# Changes to an antibody Fv against Drosophila Gyc89Da

The target was a segment of soluble guanylate cyclase 89Da (Gyc89Da) from Drosophila melanogaster. The site considered here was a largely helical surface mixing charged and nonpolar side chains.

Target sequence: MYGMLYESVQHYVQEEYGVDIWRKVCHIIDCKHNSFKTHQIYPDKLMPDIAEALSACTGESFDFCMNFFGRCFVRFFSNFGYDKMIRSTGRYFCDFLQSIDNIHLIMRFTYPKMKSPSMQLTNMDDNGAVILYRSSRTGMSKYLIGQMTEVAREFYGLEIKAYVIESQNDISGGTAGPIKLTDGPLTVIVKYRLDFD

Starting Fv: VH: EVQLVESGGGLVQPGGSLRLSCAASGFTFSKYWMHWLRQVPGKGPVWVSRIWSDGTRTTYADSVRGRFTISRDNANNTLFLQMNSLRADDTALYFCAKVYKGSWYFDYWGQGTPVTVSS VL: EIVLTQSPVTLSVSPGERVTLSCRASQSVDSYLAWYQQKLGQGPRLLIYGASTRATDIPARFSGSGSETEFTLTISSLQSEDFAVYYCQQYDYWPYTFGQGTKLEIK

Modelled complex:
Amino acid sequence: MYGMLYESVQHYVQEEYGVDIWRKVCHIIDCKHNSFKTHQIYPDKLMPDIAEALSACTGESFDFCMNFFGRCFVRFFSNFGYDKMIRSTGRYFCDFLQSIDNIHLIMRFTYPKMKSPSMQLTNMDDNGAVILYRSSRTGMSKYLIGQMTEVAREFYGLEIKAYVIESQNDISGGTAGPIKLTDGPLTVIVKYRLDFD
Amino acid sequence: EVQLVESGGGLVQPGGSLRLSCAASGFTFSKYWMHWLRQVPGKGPVWVSRIWSDGTRTTYADSVRGRFTISRDNANNTLFLQMNSLRADDTALYFCAKVYKGSWYFDYWGQGTPVTVSS
Amino acid sequence: EIVLTQSPVTLSVSPGERVTLSCRASQSVDSYLAWYQQKLGQGPRLLIYGASTRATDIPARFSGSGSETEFTLTISSLQSEDFAVYYCQQYDYWPYTFGQGTKLEIK
Repeated sequence: MYGMLYESVQHYVQEEYGVDIWRKVCHIIDCKHNSFKTHQIYPDKLMPDIAEALSACTGESFDFCMNFFGRCFVRFFSNFGYDKMIRSTGRYFCDFLQSIDNIHLIMRFTYPKMKSPSMQLTNMDDNGAVILYRSSRTGMSKYLIGQMTEVAREFYGLEIKAYVIESQNDISGGTAGPIKLTDGPLTVIVKYRLDFD
Repeated sequence: EVQLVESGGGLVQPGGSLRLSCAASGFTFSKYWMHWLRQVPGKGPVWVSRIWSDGTRTTYADSVRGRFTISRDNANNTLFLQMNSLRADDTALYFCAKVYKGSWYFDYWGQGTPVTVSS
Repeated sequence: EIVLTQSPVTLSVSPGERVTLSCRASQSVDSYLAWYQQKLGQGPRLLIYGASTRATDIPARFSGSGSETEFTLTISSLQSEDFAVYYCQQYDYWPYTFGQGTKLEIK
């Protein structure tokens, strides 16, 4: 993952839990980085490793930590101008949902090594939506739920409940990271239900 | 000067309920996490619950989860603990406390409010 | 969970004496240890954090030392207002825990 994702985690862990918690997290995971470089690639396993360490230090569940990290990234968007990009997708949250794959394509101009999921709005009704997610990464469900929930709240004033209704080739529990990457089809398939309130 | 003042303690029968309040002053309440701790006489304090500065996340000790609810009113600088299904082992002096931002030690505490659960 | 054992349980001393209180952790807590003073009818008052750093407005007669599993609080010249119960607290790993206390009594 690009360092931008880990910068968001470091910033909001320090803001919400404090600098001593972040220092302890770095000690537990044997992290040598004082800061992350926005355009540098770091190991994908670093994200769940940070979540496990934060869980151990604070008593928050692993799933809560991953969800929180997804929310951190959305809050961090203004530092990179992506808040303007999201607001330009349209008036309604479903306009954003239909634009996610285009947003990822635009981001690859700045981040050419980015490995983004495919995210397809497959169903929409008066009460919510269904997203079909395809990725080479496992264990990202709570992180993605955090991202979608925070976008809805921060950009559209909408409270949503997001949850997994179907998954294939994904893991549950404390480990996230890439399945061996192939040039072939995406291997992780998850269907999310988003209930609008 | 930072001040935390607990109230709402008292005598209650097992299975009963109490609501504790903590009035805060002397700091920007809405910027700080708040905690409840309790202390049995002759023993050290024990952590009970915490709430995020914006009130959106709450966490509980296992012994009180499902029975106690922490909440806050940032407009009125007040912290609350709703205690339901009280048991004899909930008998203690209850404190509200804040942490110093950037660390996890408790820099200011209230005087405490006593809760007695007995039949 | 990390258990903190304080010793002695009670200490009877006179004003002007040097006092040393001990706190032992069941596993390493690095330097993430705080000390509190609690007088009858009052809430705890923070004295020391980070094992050795005095909190704001704490008199210089209070000092802390130690790391890992062994920690001490020293009062270099005991004043009459220092008779209280003293607690240590670790904040390294969840759940954060307190010691049982040391009662400091006037002889």

All structures and binding changes described here were computational predictions, not experimental observations. Binder residues carry H: or L: for the heavy or light chain, and target residues have no prefix. Numbering is sequential along each chain. Each variant was made from the incumbent, the best design up to that point.

## H:Trp52 to Tyr and L:Tyr91 to Trp

The starting Fv had no reliable placement on the target, so these CDR-H2 and CDR-L3 residues had no assignable partners. Exchanging their aromatic rings was predicted to strengthen binding, and the variant became the incumbent. Its placement remained uncertain, leaving the gain unexplained.

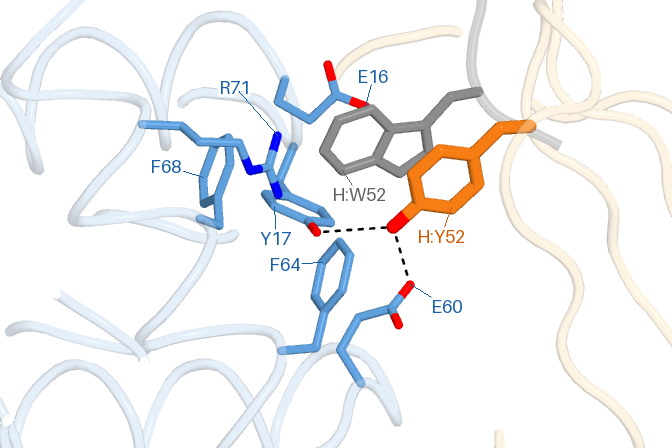
H:Trp52 to Tyr is shown near Tyr17, Glu60 and Phe64, with the old side chain gray, the new one orange and target residues blue. Each close-up shows one of several predicted models, with close polar atoms joined by dashes; a bond that most other predictions lack is treated as absent in the text.

## H:Trp104 to Phe

The partners of this CDR-H3 tryptophan were likewise unknown. Predicted affinity was lower with phenylalanine, so tryptophan stayed. The larger ring or its hydrogen-bonding NH may have mattered, but neither model was dependable enough to tell.

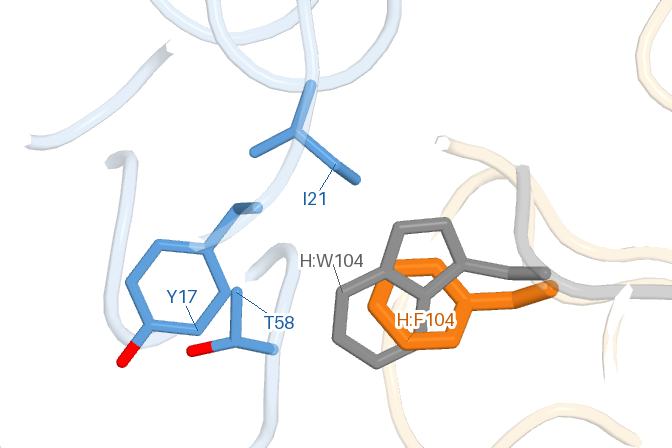
H:Trp104 to Phe is shown with Tyr17, Ile21 and Thr58.

## H:Thr59 to Asn, H:Ser103 to His and L:Trp91 to Tyr

Changes in CDR-H2 and CDR-H3 accompanied a reversion in CDR-L3, all at positions without established contacts. Together they were predicted to strengthen binding greatly, and all were carried forward.

The Fv now adopted a well-defined pose. H:Asn59 hydrogen-bonded to Glu60, L:Tyr91 made a backbone hydrogen bond to Lys24, and H:His103 had no persistent partner. Asparagine's amide may have reached the carboxylate more easily than threonine's hydroxyl, but no single change could be credited.

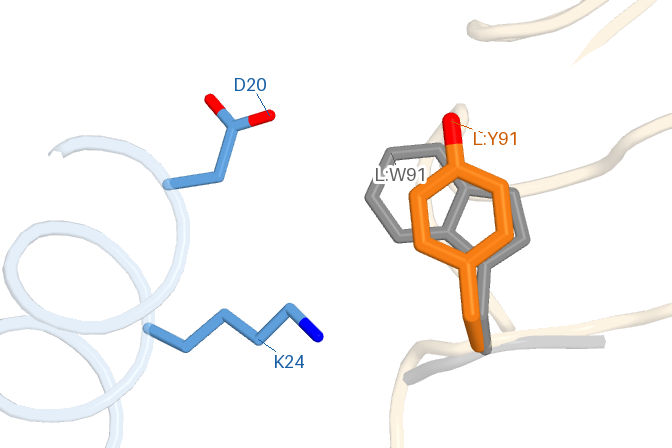
L:Trp91 to Tyr is shown with Asp20 and Lys24.

## H:Thr56 to Lys, H:Lys98 to Arg and H:Val99 to Ala

None of these residues, in CDR-H2 and at the base of CDR-H3, consistently touched the target. The combination was predicted to be harmful and was dropped. The replacements made no lasting contact either, but H:Tyr52 traded its hydrogen bond to Tyr17 for packing against Glu60, and H:Arg57 stopped packing there. An indirect shift of the loops seemed plausible.

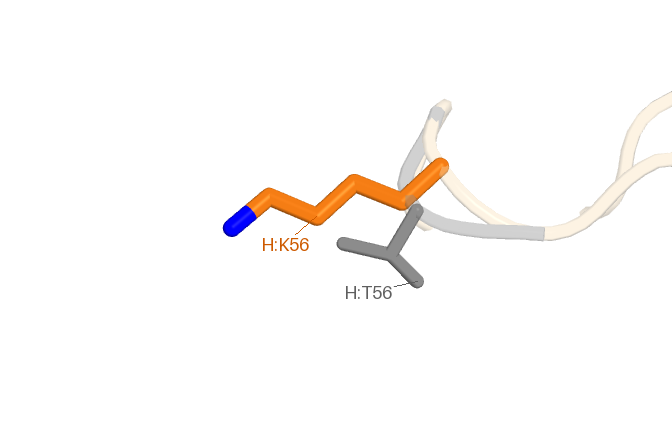
H:Thr56 to Lys is shown, with no target residue close enough to draw.

## H:Asp54 to Ser, H:Thr56 to Tyr and H:Lys98 to Arg

Again the original residues lacked stable target contacts. Predicted affinity was essentially unchanged, and the incumbent stood. H:Tyr56 only grazed Glu16, while L:Tyr96 lost a hydrogen bond to Lys24. The added ring probably lay too far toward the edge to contribute much.

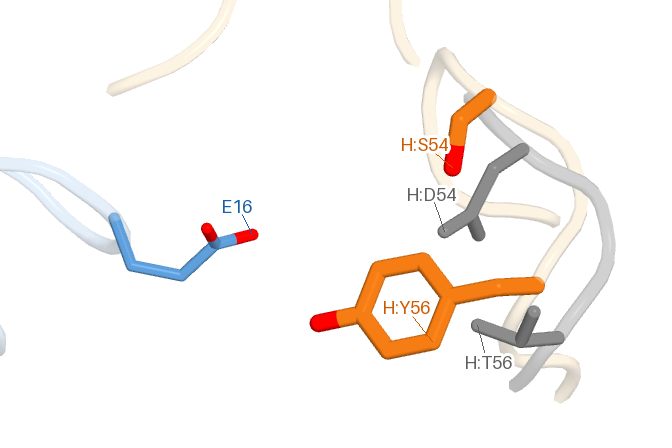
H:Thr56 to Tyr and H:Asp54 to Ser are shown with Glu16.

## L:Tyr32, L:Tyr91 and L:Tyr93 to Trp, and L:Trp94 to Leu

In CDR-L1, L:Tyr32 rested against Asp20 and Lys24. In CDR-L3, L:Tyr91 had its backbone bond to Lys24, and L:Tyr93 touched Ile28. L:Trp94 lay over Thr58 and Gly59 and shared a backbone-to-backbone hydrogen bond with Ala56.

This variant was predicted to weaken binding severely and was discarded. It no longer had a credible pose. Bulkier rings may have crowded the helix, or leucine may have covered the loop at Gly59 poorly.

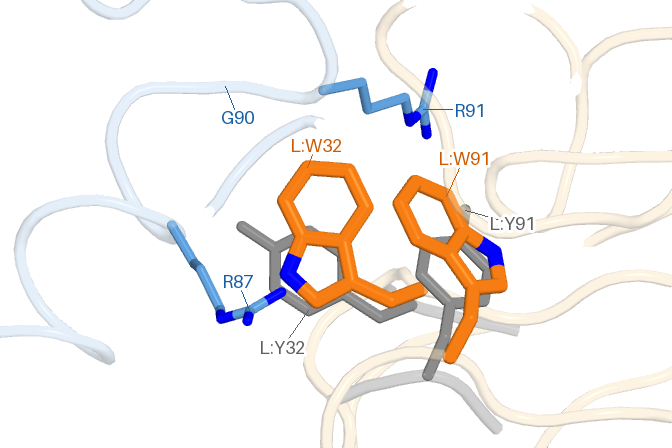
L:Tyr32 to Trp and L:Tyr91 to Trp are shown with Arg87, Gly90 and Arg91, the old binder overlaid on the new pose.

## H:Arg50 to Thr, H:Arg57 to Asn, H:Trp104 to Leu and L:Tyr93 to Ile

Both CDR-H2 arginines formed salt bridges with Glu60. H:Arg50 also hydrogen-bonded to the Thr58 backbone, and H:Arg57 leaned on Glu60 and Phe64. H:Trp104 packed against Tyr17, Ile21 and Thr58 and hydrogen-bonded to the Tyr17 backbone, while L:Tyr93 met Ile28.

Predicted affinity was far lower, and nothing was kept. The placement became unreliable, probably because charge pairing and broad aromatic packing were removed together.

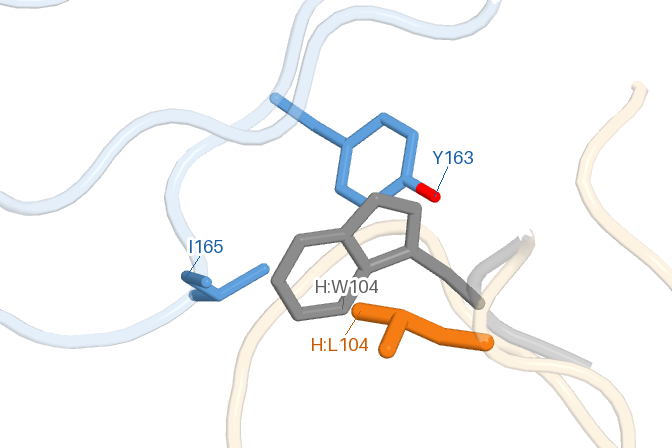
H:Trp104 to Leu is shown with Tyr163 and Ile165, the old binder overlaid on the new pose.

## H:Lys98 to Arg, H:Val99 to Ala and H:His103 to Ser

These CDR-H3 residues had no regular partners on the target. Replacing them was predicted to be very harmful, so the incumbent remained. The defined pose disappeared, which direct contacts could not explain. The first two changes had appeared in a milder loss, suggesting that H:His103 helped shape the loop beside H:Trp104, although it was never changed alone.

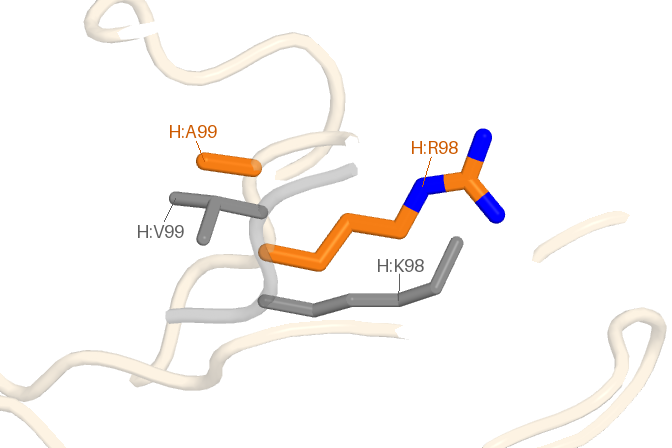
H:Lys98 to Arg and H:Val99 to Ala are shown, with no target residue in drawing range.

## H:Asp54 to Ser, H:Thr56 to Lys, H:Lys98 to Arg, L:Ser28 to Glu and L:Gln89 to Leu

None of these residues, including those in CDR-L1 and CDR-L3, engaged the target steadily. The set was predicted to be slightly helpful and became the incumbent. Contacts did not explain this, since the new residues gained none. The H:Tyr52 bond to Tyr17, H:Arg57 packing against Glu60 and the H:Lys101 salt bridge with Glu16 were all lost.

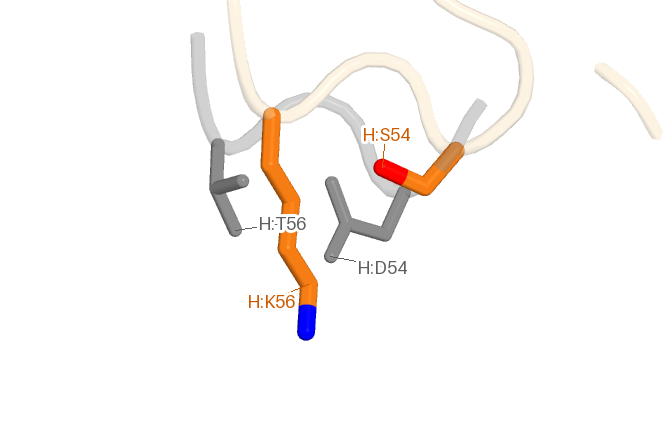
H:Asp54 to Ser and H:Thr56 to Lys are shown, with no target residue near enough to include.

## H:Lys56 to His and L:Glu28 to Ser

Neither newly installed charge had a stable partner. With both replaced, predicted affinity was slightly lower, so they stayed. Histidine and serine also remained unengaged. The interactions just lost returned, but hydrogen bonds from L:Tyr32 to Arg23 and L:Tyr96 to the Cys57 backbone disappeared. Heavy-chain contact may have been regained at the light chain's expense.

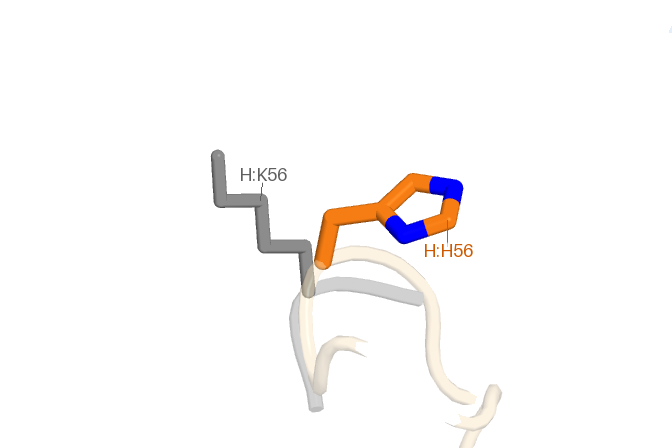
H:Lys56 to His is shown, with no target residue close enough to draw.

## H:Lys101 to Pro and L:Tyr93 to Phe

In this incumbent, H:Lys101 in CDR-H3 lay against Glu16, and L:Tyr93 against Ile28 and Ala56. The pair was predicted to strengthen binding slightly and was adopted. L:Phe93 kept only the Ile28 contact, H:Pro101 had no lasting partner, and L:Tyr32 lost its bond to Arg23. Packing against isoleucine apparently needed no hydroxyl, but the contacts offered no reason for a gain.

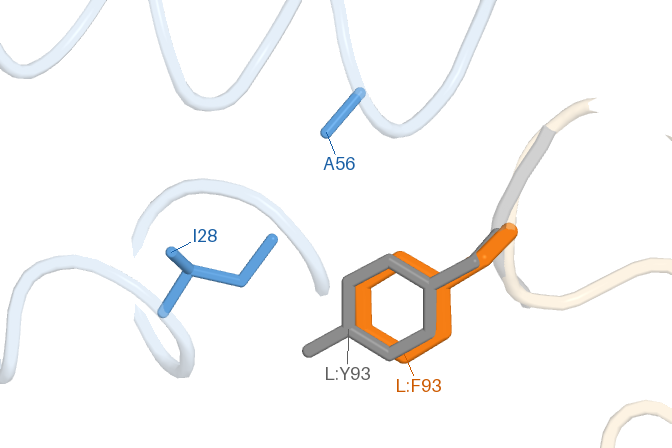
L:Tyr93 to Phe is shown with Ile28 and Ala56.

## H:Val99 to Thr and L:Leu89 to Phe

Both residues sat at the bases of the CDR3 loops, without sustained target contact. The changes were predicted to be harmless but were not adopted. Neither replacement engaged the target. Elsewhere, H:Tyr52 gained packing against Glu60, L:Tyr96 against Cys57, and H:Arg57 formed a salt bridge with Glu16. Losing the H:Arg50 salt bridge with Glu60 and the L:Asp92 backbone bond to Lys24 may have offset these gains.

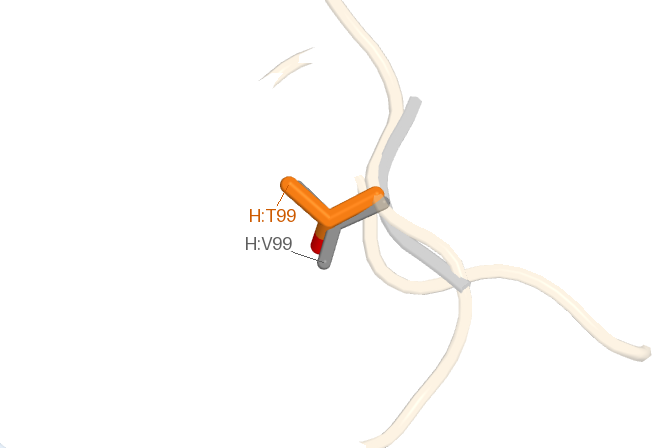
H:Val99 to Thr is shown, with no target residue in drawing range.

## L:Glu28 to Ser

This glutamate, which had no consistent partner, was now reverted alone. Predicted affinity stayed about level, and the incumbent was retained. Serine made no steady contact, although Arg23 gained a salt bridge with L:Asp30 and a hydrogen bond with L:Tyr32. The neutral result hinted that H:Lys56 to His lay behind the earlier slight loss, though the backgrounds differed.

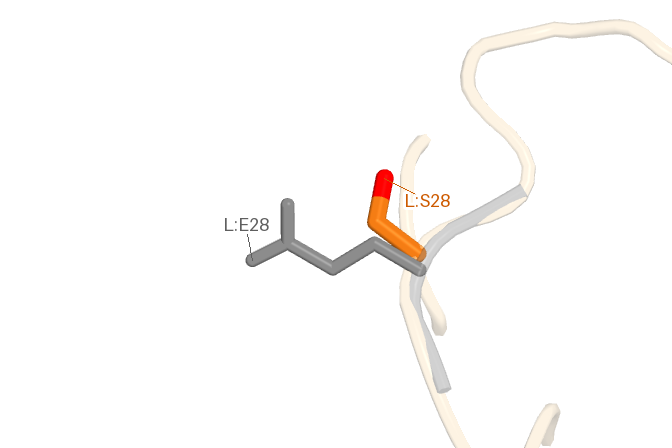
L:Glu28 to Ser is shown, with no target residue near enough to include.

## L:Tyr91 to Gln

This tyrosine met the target through a backbone hydrogen bond to Lys24. Glutamine was predicted to weaken binding sharply and was rejected.

That bond survived, but L:Tyr32 lost its packing against Asp20, and the bonds from L:Asp92 to Lys24 and L:Tyr96 to Cys57 broke. New contacts from H:Trp33 and H:Tyr52 to Tyr17, and from H:His103 to Asp20, did not compensate. The ring probably braced the surrounding light-chain residues in a way flexible glutamine could not.

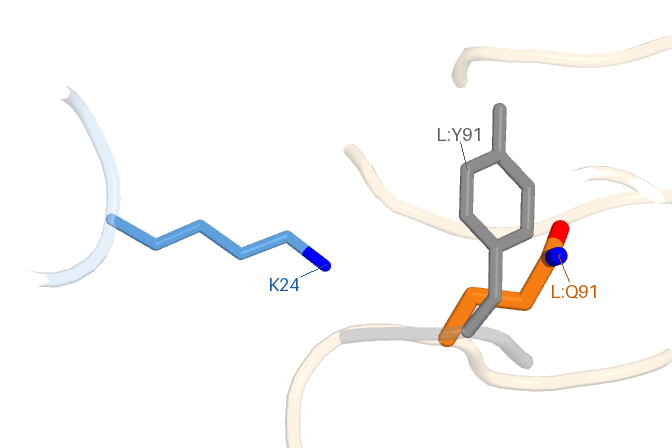
L:Tyr91 to Gln is shown with Lys24.

## H:Pro101 to Lys and L:Leu89 to Phe

Neither the proline nor the leucine held a target contact. Predicted affinity was slightly higher, making this variant the incumbent. H:Lys101 packed against Glu16 and formed a salt bridge with it, while L:Phe89 remained unengaged. The charge pair may have helped, but lysine had also been removed in an earlier slight gain, so its advantage was uncertain.

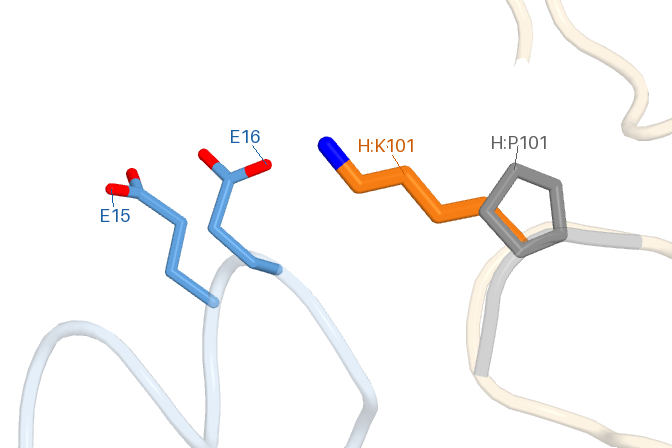
H:Pro101 to Lys is shown with Glu15 and Glu16.

## L:Asp30 to Trp

This CDR-L1 aspartate formed a salt bridge with Arg23. Tryptophan was predicted to leave binding about the same and was not carried forward. It packed against His27 instead, while H:Lys101 and L:Tyr32 gained hydrogen bonds to the backbones of Glu15 and Asp20, respectively. These interactions plausibly balanced the lost charge pair.

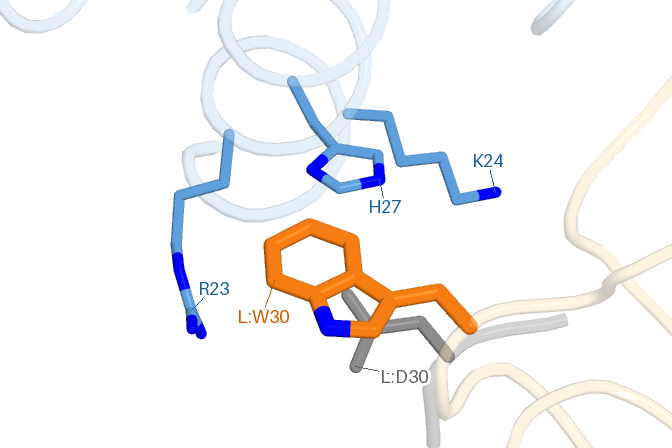
L:Asp30 to Trp is shown with Arg23, Lys24 and His27.

## L:Glu28 to Ser and L:Phe89 to Gln

Both positions, neither in steady contact, reverted to their starting residues. The reversions were predicted to be harmful and were dropped. Neither restored residue engaged the target. Because L:Glu28 to Ser alone had been neutral, glutamine was the likelier cause, perhaps because a nonpolar side chain packed better between the antibody's domains.

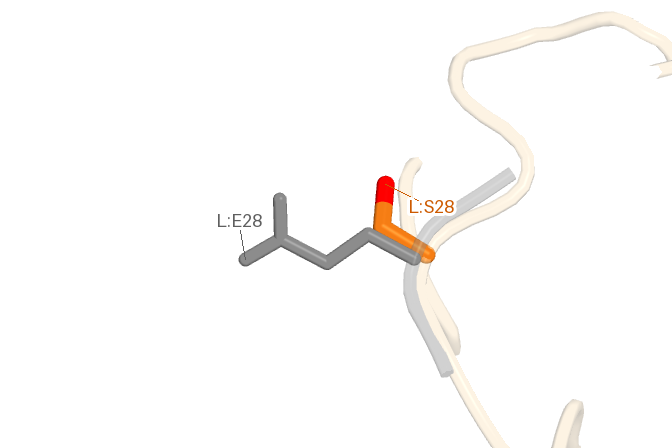
L:Glu28 to Ser is shown, with no target residue close enough to draw.

## The best design

The best design was the variant that introduced H:Pro101 to Lys and L:Leu89 to Phe.

Final Fv: VH: EVQLVESGGGLVQPGGSLRLSCAASGFTFSKYWMHWLRQVPGKGPVWVSRIYSSGKRTNYADSVRGRFTISRDNANNTLFLQMNSLRADDTALYFCARVYKGHWYFDYWGQGTPVTVSS VL: EIVLTQSPVTLSVSPGERVTLSCRASQEVDSYLAWYQQKLGQGPRLLIYGASTRATDIPARFSGSGSETEFTLTISSLQSEDFAVYYCFQYDFWPYTFGQGTKLEIK

Its predicted affinity was far higher than the starting Fv's, and its interface was modelled with confidence. It differed from the start by H:Tyr52, H:Ser54, H:Lys56, H:Asn59, H:Arg98, H:His103, L:Glu28, L:Phe89 and L:Phe93.

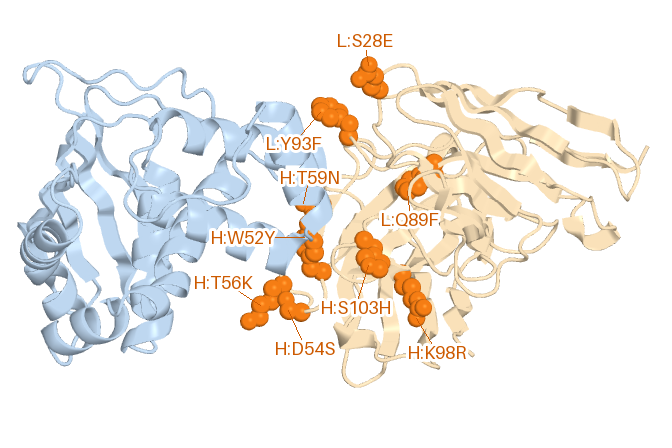
The whole final complex is shown with the target pale blue, the binder pale orange and side chains that differ from the start as orange spheres.

## What the predictions favored

The predictions favored positive charges and hydrogen-bond donors around Glu60, supplied by H:Arg50, H:Arg57, H:Tyr52 and H:Asn59. Beside these, they favored aromatic rings: H:Trp104 across Tyr17, Ile21 and Thr58, with H:Trp33 and H:Tyr52 also against Tyr17. The light chain extended this aromatic surface, with L:Tyr32 at Asp20, Arg23 and Lys24, and L:Trp94 and L:Tyr96 along Ala56 to Gly59.

Behind the contacts, the models favored tyrosine at L:91 and, less certainly, histidine at H:103, a nonpolar residue at L:89 and a beta-branched one at H:99. The edges were more permissive, accepting glutamate or serine at L:28, aspartate or tryptophan at L:30, tyrosine or phenylalanine at L:93, and lysine or proline at H:101.

The clearest changes to avoid were H:Trp104 to Phe and L:Tyr91 to Gln, each predicted to weaken binding alone. The predictions also disfavored combinations that removed the arginines facing Glu60, placed alanine at H:99 or resized several light-chain aromatics at once.